Researcher: The target is a putative bacterial acyl carrier protein: MEEKLISIFNTVREGSGLGDLTTINDQMDLRKDIGFDSFNLAELTVHVEEEFGVDIFEDGIVNTVGEIKAKLNS

The starting nanobody, numbered sequentially, is: QVQLAETGGGLVQPGGARTLSCAASESISSLNAIGWYRQAPGKPRELVAEILLQKYIFYGDSLKGRFTISRDNAANTVNLQMNNLAPEDTALYYCNAEYFVSGGTESYWGQGTQVTVSS

Co-folded model of the target and the binder:
């Protein structure tokens, strides 16, 4: 799960010219720590749905990596 | 061009509540993002709450549970309910709206409404 999430984050970050992440942790904020703006978050939901079949933002408020993982495990 | 007008600011006692309202000159359903940011003196502007793509909701750190963003499509406003206010919530609160464009966003800001929490 984490390896796939890092790959997805890096795909979205690449579109904005950002460098690659090598690690993530549950406390990382999607905006402050991963560096996503609102446009990137719209891109993120597409990639996560393609990989995992889940729209992580649809039914809840998601700000952190840990909250993404919780949506994917439910 | 999107014009945004904030209302509802003022002086509030600690533990109190307040609702901010943002009226938009364009339909809020046509915006890719709309929400609230705040800036306290000497601090950077920070996210309070945002509605993305008319359905996804984001809150700033530790604001979930105390603050609630909602839309009123009939009034064409986006509202921020703030509960259990504390002195650290004192800030100028801005409405922000965005359209997505090629490679980025076009952002529009209101003038802001001051919320001051003190006894």
């Amino acid at each position: 799960m984490e390896e796939k999430l890092i790959s997805i984050f890096n795909t979205v970050r690449e579109g904005s010219g950002l460098g690659d992440l090598t690690t993530i942790n549950d406390q990382m904020d999607l905006r402050k720590d991963i560096g996503f703006d609102s446009f990137n978050l719209a891109e993120l939901t597409v990639h996560v749905e393609e990989e995992f079949g889940v729209d992580i933002f649809e039914d809840g408020i998601v700000n952190t990596v840990g909250e993404i993982k919780a949506k994917l495990n439910s | 061009q999107v014009q945004l007008a904030e209302t509802g600011g003022g002086l509030v006692q600690p533990g109190g509540a307040r609702t901010l309202s943002c009226a938009a000159s364009e339909s809020i359903s046509s915006l890719n993002a709309i929400g609230w940011y705040r800036q306290a003196p000497g601090k950077p502007r920070e996210l309070v709450a945002e509605i993305l793509l008319q359905k996804y909701i984001f809150y700033g750190d530790s604001l979930k549970g105390r603050f609630t963003i909602s839309r009123d499509n009939a009034a064409n406003t986006v509202n921020l309910q703030m509960n259990n206010l504390a002195p650290e919530d004192t800030a100028l609160y801005y409405c922000n709206a965005e359209y997505f464009v090629s490679g980025g966003t076009e952002s529009y800001w209101g003038q802001g409404t001051q919320v001051t929490v003190s006894s």

Modeller: All structures and changes in binding here are predictions, not measurements.

Researcher: What do the nanobody mutations Lys55→Tyr and Thr105→Ser do?

Modeller: Computed binding is essentially unchanged, so the starting design remains the parent. Lys55 in CDR2 forms a salt bridge with target Asp55, and Thr105 in CDR3 rests against target Phe39. Neither replacement keeps a steady contact, which suggests both interactions are dispensable here.

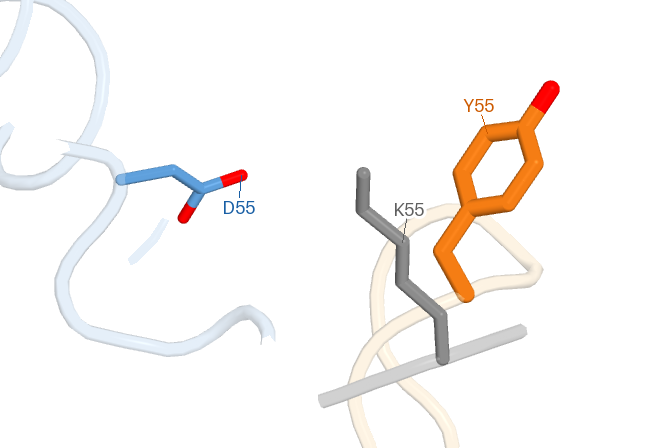
Lys55→Tyr near Asp55, with the old side chain gray, the new one orange and target residues blue. Throughout, dashed lines are the polar contacts of just the one model drawn; the text counts only contacts that most of the models share.

Researcher: And Lys55→Tyr with Phe58→Asp?

Modeller: This mutant underperforms in silico and is dropped. Phe58 in CDR2 lies against target Leu41 and Phe57, whereas the mutant has no reliable placement. Since Tyr55 was tolerated before, I suspect the cost of putting a carboxylate against hydrophobic side chains.

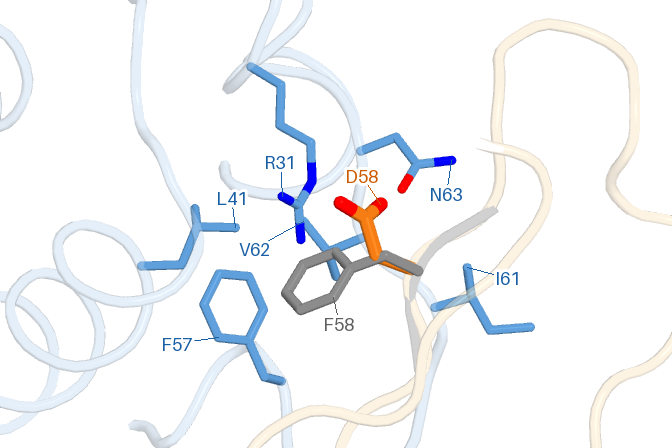
Phe58→Asp, overlaid on the parent's pose, near target Leu41, Phe57 and Ile61.

Researcher: What about Ala33→Val with Thr105→Gln?

Modeller: The modelled interface improves, making this the new parent. Position 33 in CDR1 only grazes target Ser38 either way. Position 105 trades packing on target Phe39 for a hydrogen bond to Asp37, while framework Lys64 leaves target Ile61. Glutamine's longer, polar reach may help, but its effect can't be separated from valine's.

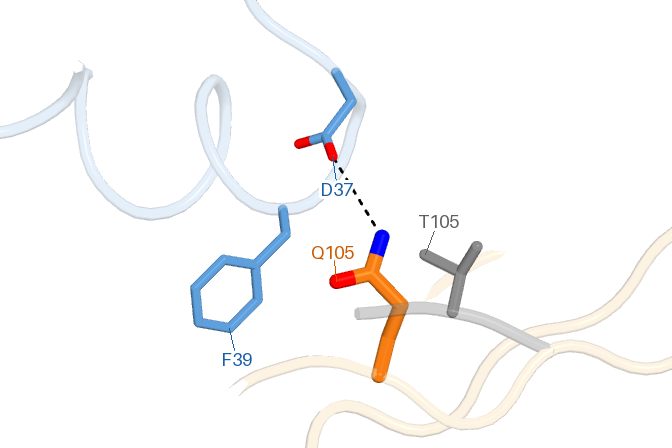
Thr105→Gln beside target Asp37 and Phe39.

Researcher: How do Glu50→Asn and Glu98→Arg fare together?

Modeller: They score far below the parent, and the pair is set aside. Glu50 in CDR2 has a salt bridge to target Arg31 and a hydrogen bond to Ser38, which Glu98 in CDR3 just brushes. The mutant's binding mode is uncertain. Losing the salt bridge may matter in this parent, but neither mutation is isolated.

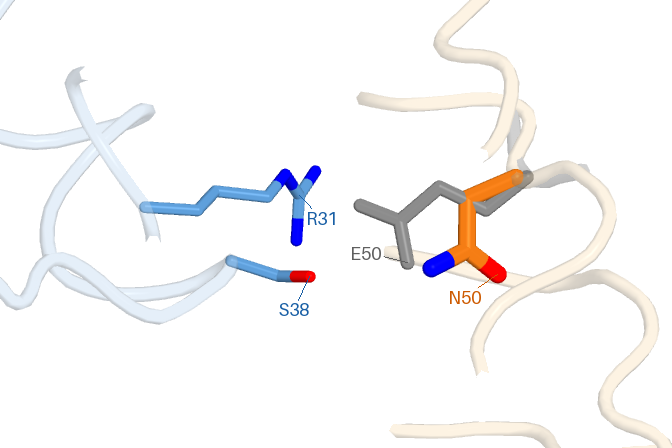
Glu50→Asn, superimposed on the parent's pose, with target Arg31 and Ser38.

Researcher: What happens with Phe58→Asp and Phe100→Val?

Modeller: Computed binding goes down, and the parent stays. Besides Phe58's hydrophobic packing, this removes the CDR3 ring that covers target Ser38, Phe39 and Ala42. No dependable pose emerges. Both mutants carrying Asp58 lose ground, which points toward that charge, though Val100 could contribute.

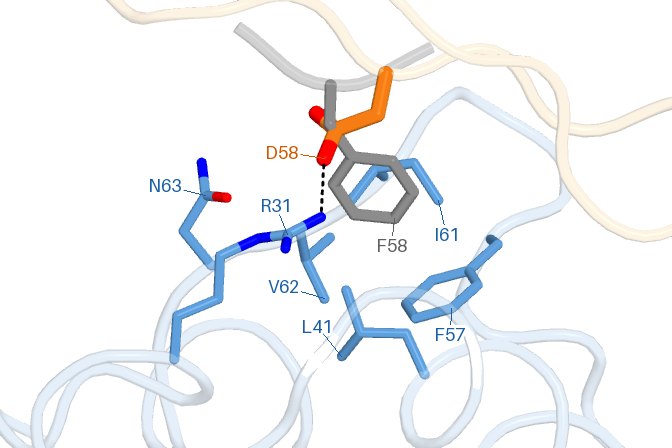
Phe58→Asp among target residues including Leu41, Phe57 and Ile61.

Researcher: And Leu52→Gly, Phe100→Leu and Gly104→Glu?

Modeller: The modelled interface deteriorates sharply, so none is kept. In the parent, Leu52 in CDR2 fits against target Ser38, Leu41 and Ala42, with Phe100 alongside and CDR3's Gly104 skimming Phe39. The mutant can't be placed with confidence. Glycine would strip away Leu52's packing, and glutamate would put charge near an aromatic ring, but any of the three could be responsible.

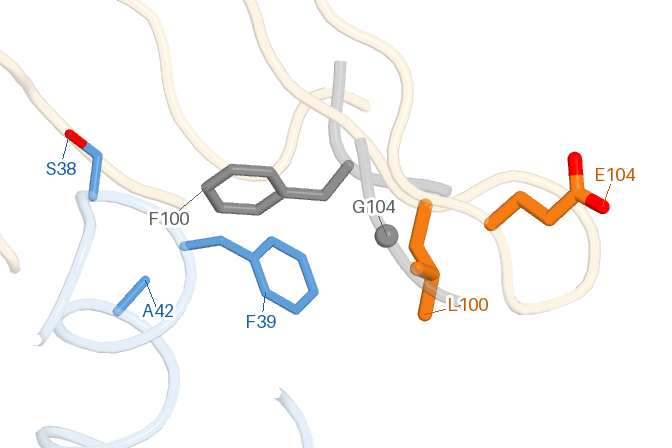
Phe100→Leu and Gly104→Glu near target Ser38, Phe39 and Ala42.

Researcher: What does Glu50→Lys do alone?

Modeller: It underperforms badly in silico and is discarded. Glutamate's links to target Arg31 and Ser38 give way to an unresolved pose. Lysine would bring a positive charge up to the arginine, so repulsion is a reasonable inference.

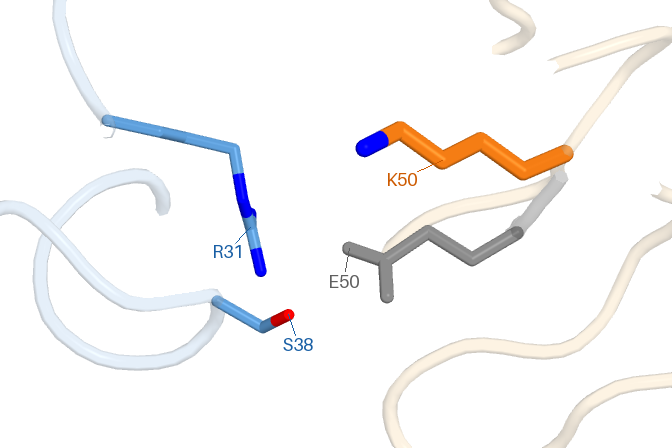
Glu50→Lys beside target Arg31 and Ser38.

Researcher: How about Phe58→Leu, Glu98→Arg and Tyr99→Arg?

Modeller: This mutant scores above the parent and replaces it. The nanobody shifts, and Leu58 meets target Ser38 and Ile61 where phenylalanine met Leu41 and Phe57. Arg98, whose predecessor scarcely reached the target, forms a salt bridge with Asp37, hydrogen-bonds to Ser38 and lies against Phe39. Position 99 goes from no steady contact to grazing Phe39.

Elsewhere, nanobody Val33, Tyr56 and Phe100 gain packing on target Phe39, Ile61 and Glu43, respectively. Nanobody Leu47 and Glu50 let go of target Arg31, and Tyr56 leaves target Glu58. Pairing arginine with Asp37 makes chemical sense, but Arg98 also appeared in a mutant that fared poorly, so the credit belongs to the combination.

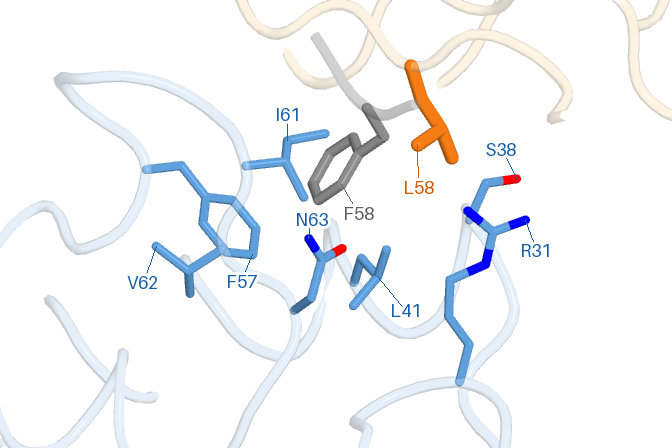
Phe58→Leu with target Ser38, Leu41, Phe57 and Ile61 nearby.

Researcher: What if Gln105→Thr restores the starting residue?

Modeller: Computed binding drops steeply, so glutamine stays. In this parent Gln105 leans on target Phe39, and with threonine the pose becomes uncertain. The shorter, branched side chain may suit the shifted arrangement poorly, although it did contact Phe39 in the starting design.

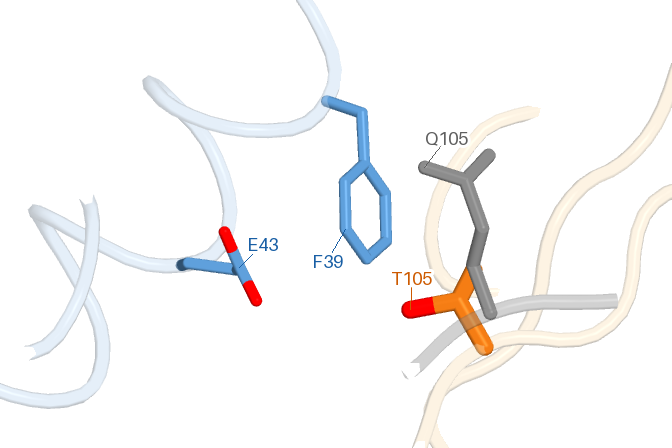
Gln105→Thr near target Phe39 and Glu43.

Researcher: And Leu58→Asn?

Modeller: It scores well below the parent, which keeps its leucine. Asn58 still touches target Ile61 but no longer Ser38, and nanobody Arg98 loses its hydrogen bond to that serine. A polar amide is probably a poor partner for isoleucine, consistent with the Asp58 mutants.

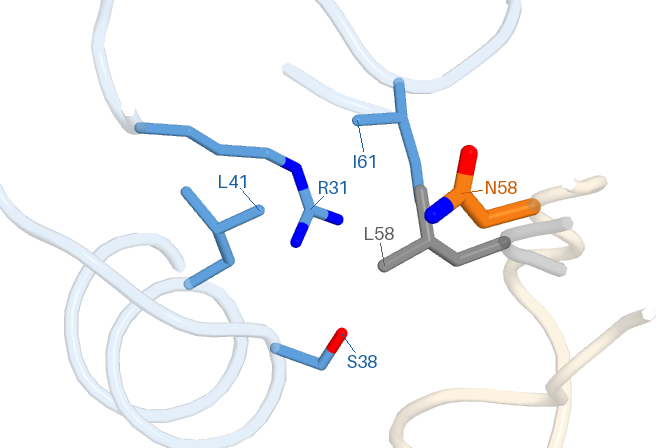
Leu58→Asn beside target Ser38, Leu41 and Ile61.

Researcher: What comes of Ile57→Leu with Phe100→Ser?

Modeller: The mutant outperforms the parent in silico, and both mutations carry forward. Position 57 in CDR2 remains at the fringe of target Ile61. Phe100 spans target Phe39, Ala42, Glu43 and Val46, while serine retains only Phe39.

Nanobody Asn32, Val33 and Tyr56 gain packing on target Phe39, Ser38 and Thr45, respectively. Meanwhile, Lys55 loses its salt bridge, and Leu58 and Arg98 lose their links to target Ser38. A smaller residue may let CDR1 settle closer, but this mixed exchange doesn't clearly explain the gain.

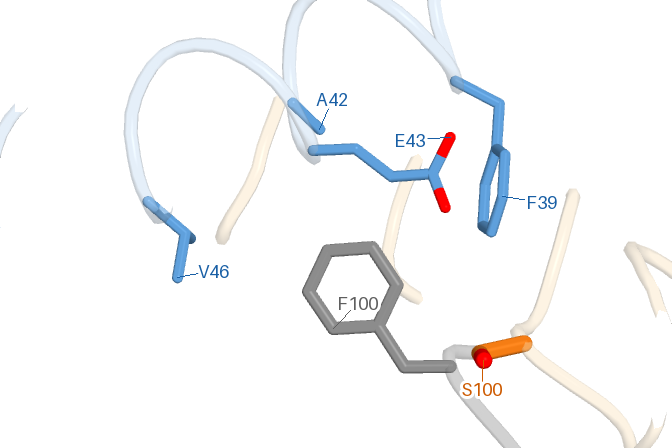
Phe100→Ser facing target Phe39, Ala42, Glu43 and Val46.

Researcher: And Asn32→Ser, Leu58→Phe and Ser100→Phe?

Modeller: The modelled interface deteriorates greatly, so the parent stands. Asn32 and Ser100 both touch target Phe39, and Leu58 touches Ile61, but the mutant finds no convincing pose. The original rings may no longer fit, or shortening Asn32 may remove useful packing.

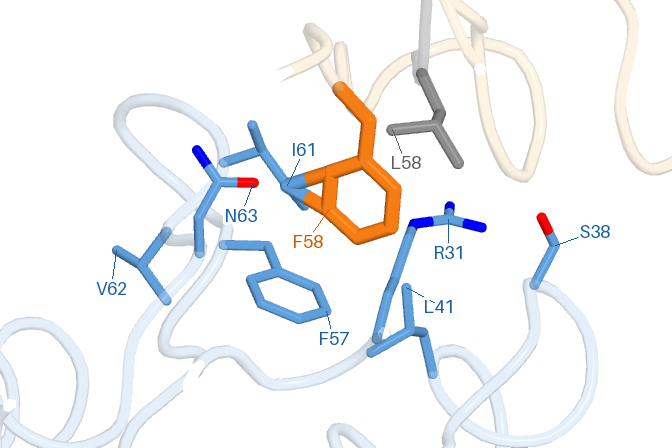
Leu58→Phe near target Leu41, Phe57 and Ile61.

Researcher: Does Ser102→Arg change anything?

Modeller: It scores about level with the parent and isn't adopted. Neither residue at this CDR3 position makes a steady target contact, so the added charge presumably faces solvent.

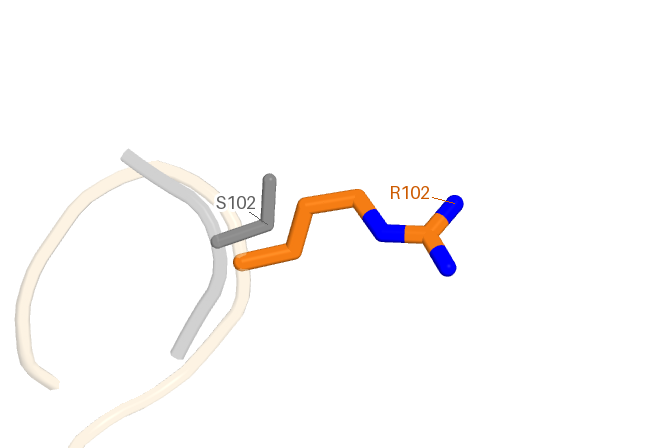
Ser102→Arg, with no target residue close enough to draw.

Researcher: What about Glu50→Asn by itself?

Modeller: Computed binding goes up, and this becomes the parent. Asn50 keeps the hydrogen bond to target Ser38 and now packs against it, as does nanobody Leu52. Framework Asp61 gains a salt bridge to target Arg31, while Gln105 loses a hydrogen bond to target Asp37.

Glu50 had already lost its pairing with Arg31, so a neutral amide plausibly serves Ser38 without leaving an unpaired charge. That could explain the contrast with the earlier Asn50 mutant, whose parent still had that salt bridge.

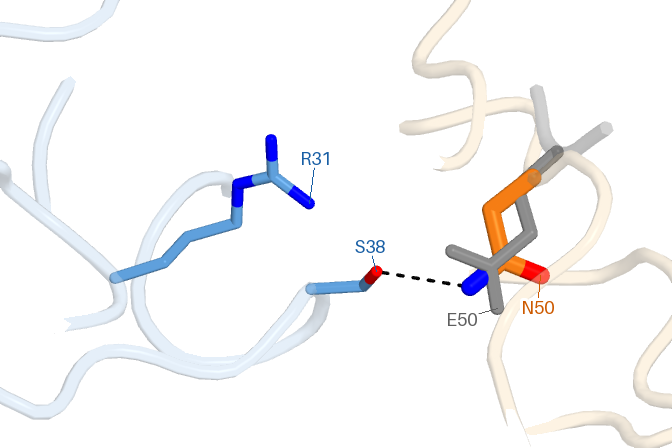
Glu50→Asn next to target Arg31 and Ser38.

Researcher: And Gln105→Ala?

Modeller: It underperforms in silico, so glutamine is retained. Gln105 sits against target Phe39, but the mutant shifts to another patch. There, Ala105 makes backbone hydrogen bonds to target Ser7 and Thr11 and packs against Ile8, Thr11 and His47. Together with the threonine result, this suggests glutamine helps hold the nanobody at Phe39.

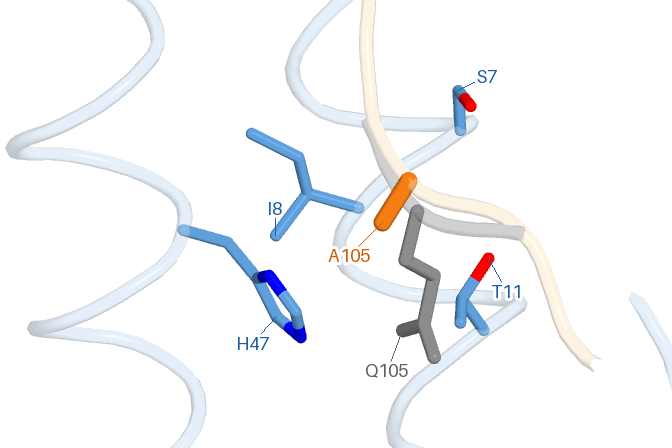
Gln105→Ala, with the parent laid onto the mutant's pose, near target Ser7, Ile8, Thr11 and His47.

Researcher: How does Leu53→Tyr fare?

Modeller: Computed binding falls a long way, and leucine stays. Leu53 in CDR2 rests on target Ala42, whereas the tyrosine mutant has no trustworthy placement. A large, rigid ring may not fit against that stretch of helix.

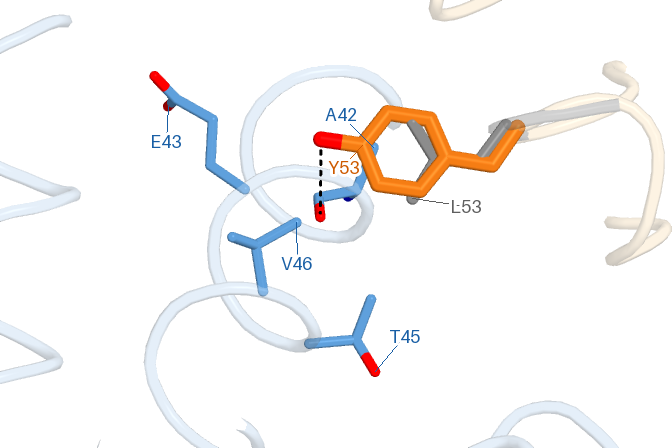
Leu53→Tyr by target Ala42, Glu43, Thr45 and Val46.

Researcher: Which design comes out best, and what does this target want?

Modeller: The best carries Ala33→Val, Glu50→Asn, Ile57→Leu, Phe58→Leu, Glu98→Arg, Tyr99→Arg, Phe100→Ser and Thr105→Gln. It scores far above the start, with a confidently predicted interface. Its sequence is: QVQLAETGGGLVQPGGARTLSCAASESISSLNVIGWYRQAPGKPRELVANILLQKYLLYGDSLKGRFTISRDNAANTVNLQMNNLAPEDTALYYCNARRSVSGGQESYWGQGTQVTVSS

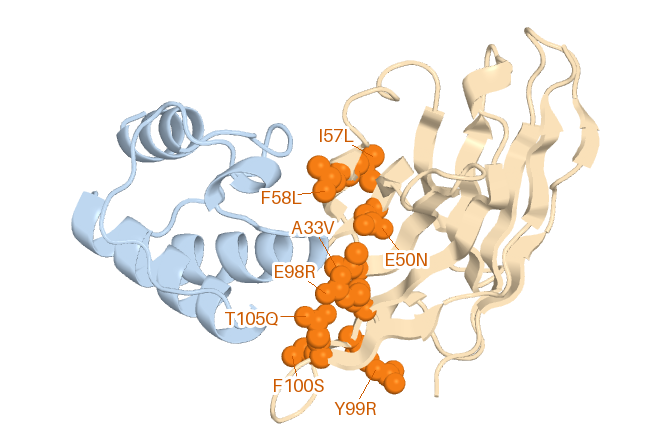
The final complex, target pale blue and nanobody pale orange, with side chains that differ from the start as orange spheres.

The predictions favor enclosing target Phe39 with nanobody Asn32, Val33, Arg98, Ser100 and Gln105. Of these, only the long, polar Gln105 is supported by single mutations. They also favor aliphatic packing from CDR2: Leu52 against target Ser38, Leu41, Ala42 and Ile61, Leu53 on Ala42, and Leu58 on Ile61. Nanobody Tyr56 lies across target Thr45, Phe57 and Ile61 and hydrogen-bonds to Asp55, though it was never varied.

For polar contacts, the preferred design pairs nanobody Arg98 with target Asp37, and nanobody Asp61 with target Arg31 and Lys32. A neutral hydrogen-bonding side chain at 50 suits target Ser38 once the salt bridge from that position is gone.

The predictions argue against lysine at nanobody position 50, tyrosine at 53, polar or acidic residues at 58, and shortening Gln105. Restoring phenylalanine at 58 and 100 is also disfavored, at least alongside Ser32. These preferences can depend on the parent, as Asn50 and Arg98 each appear in both a losing and a winning mutant.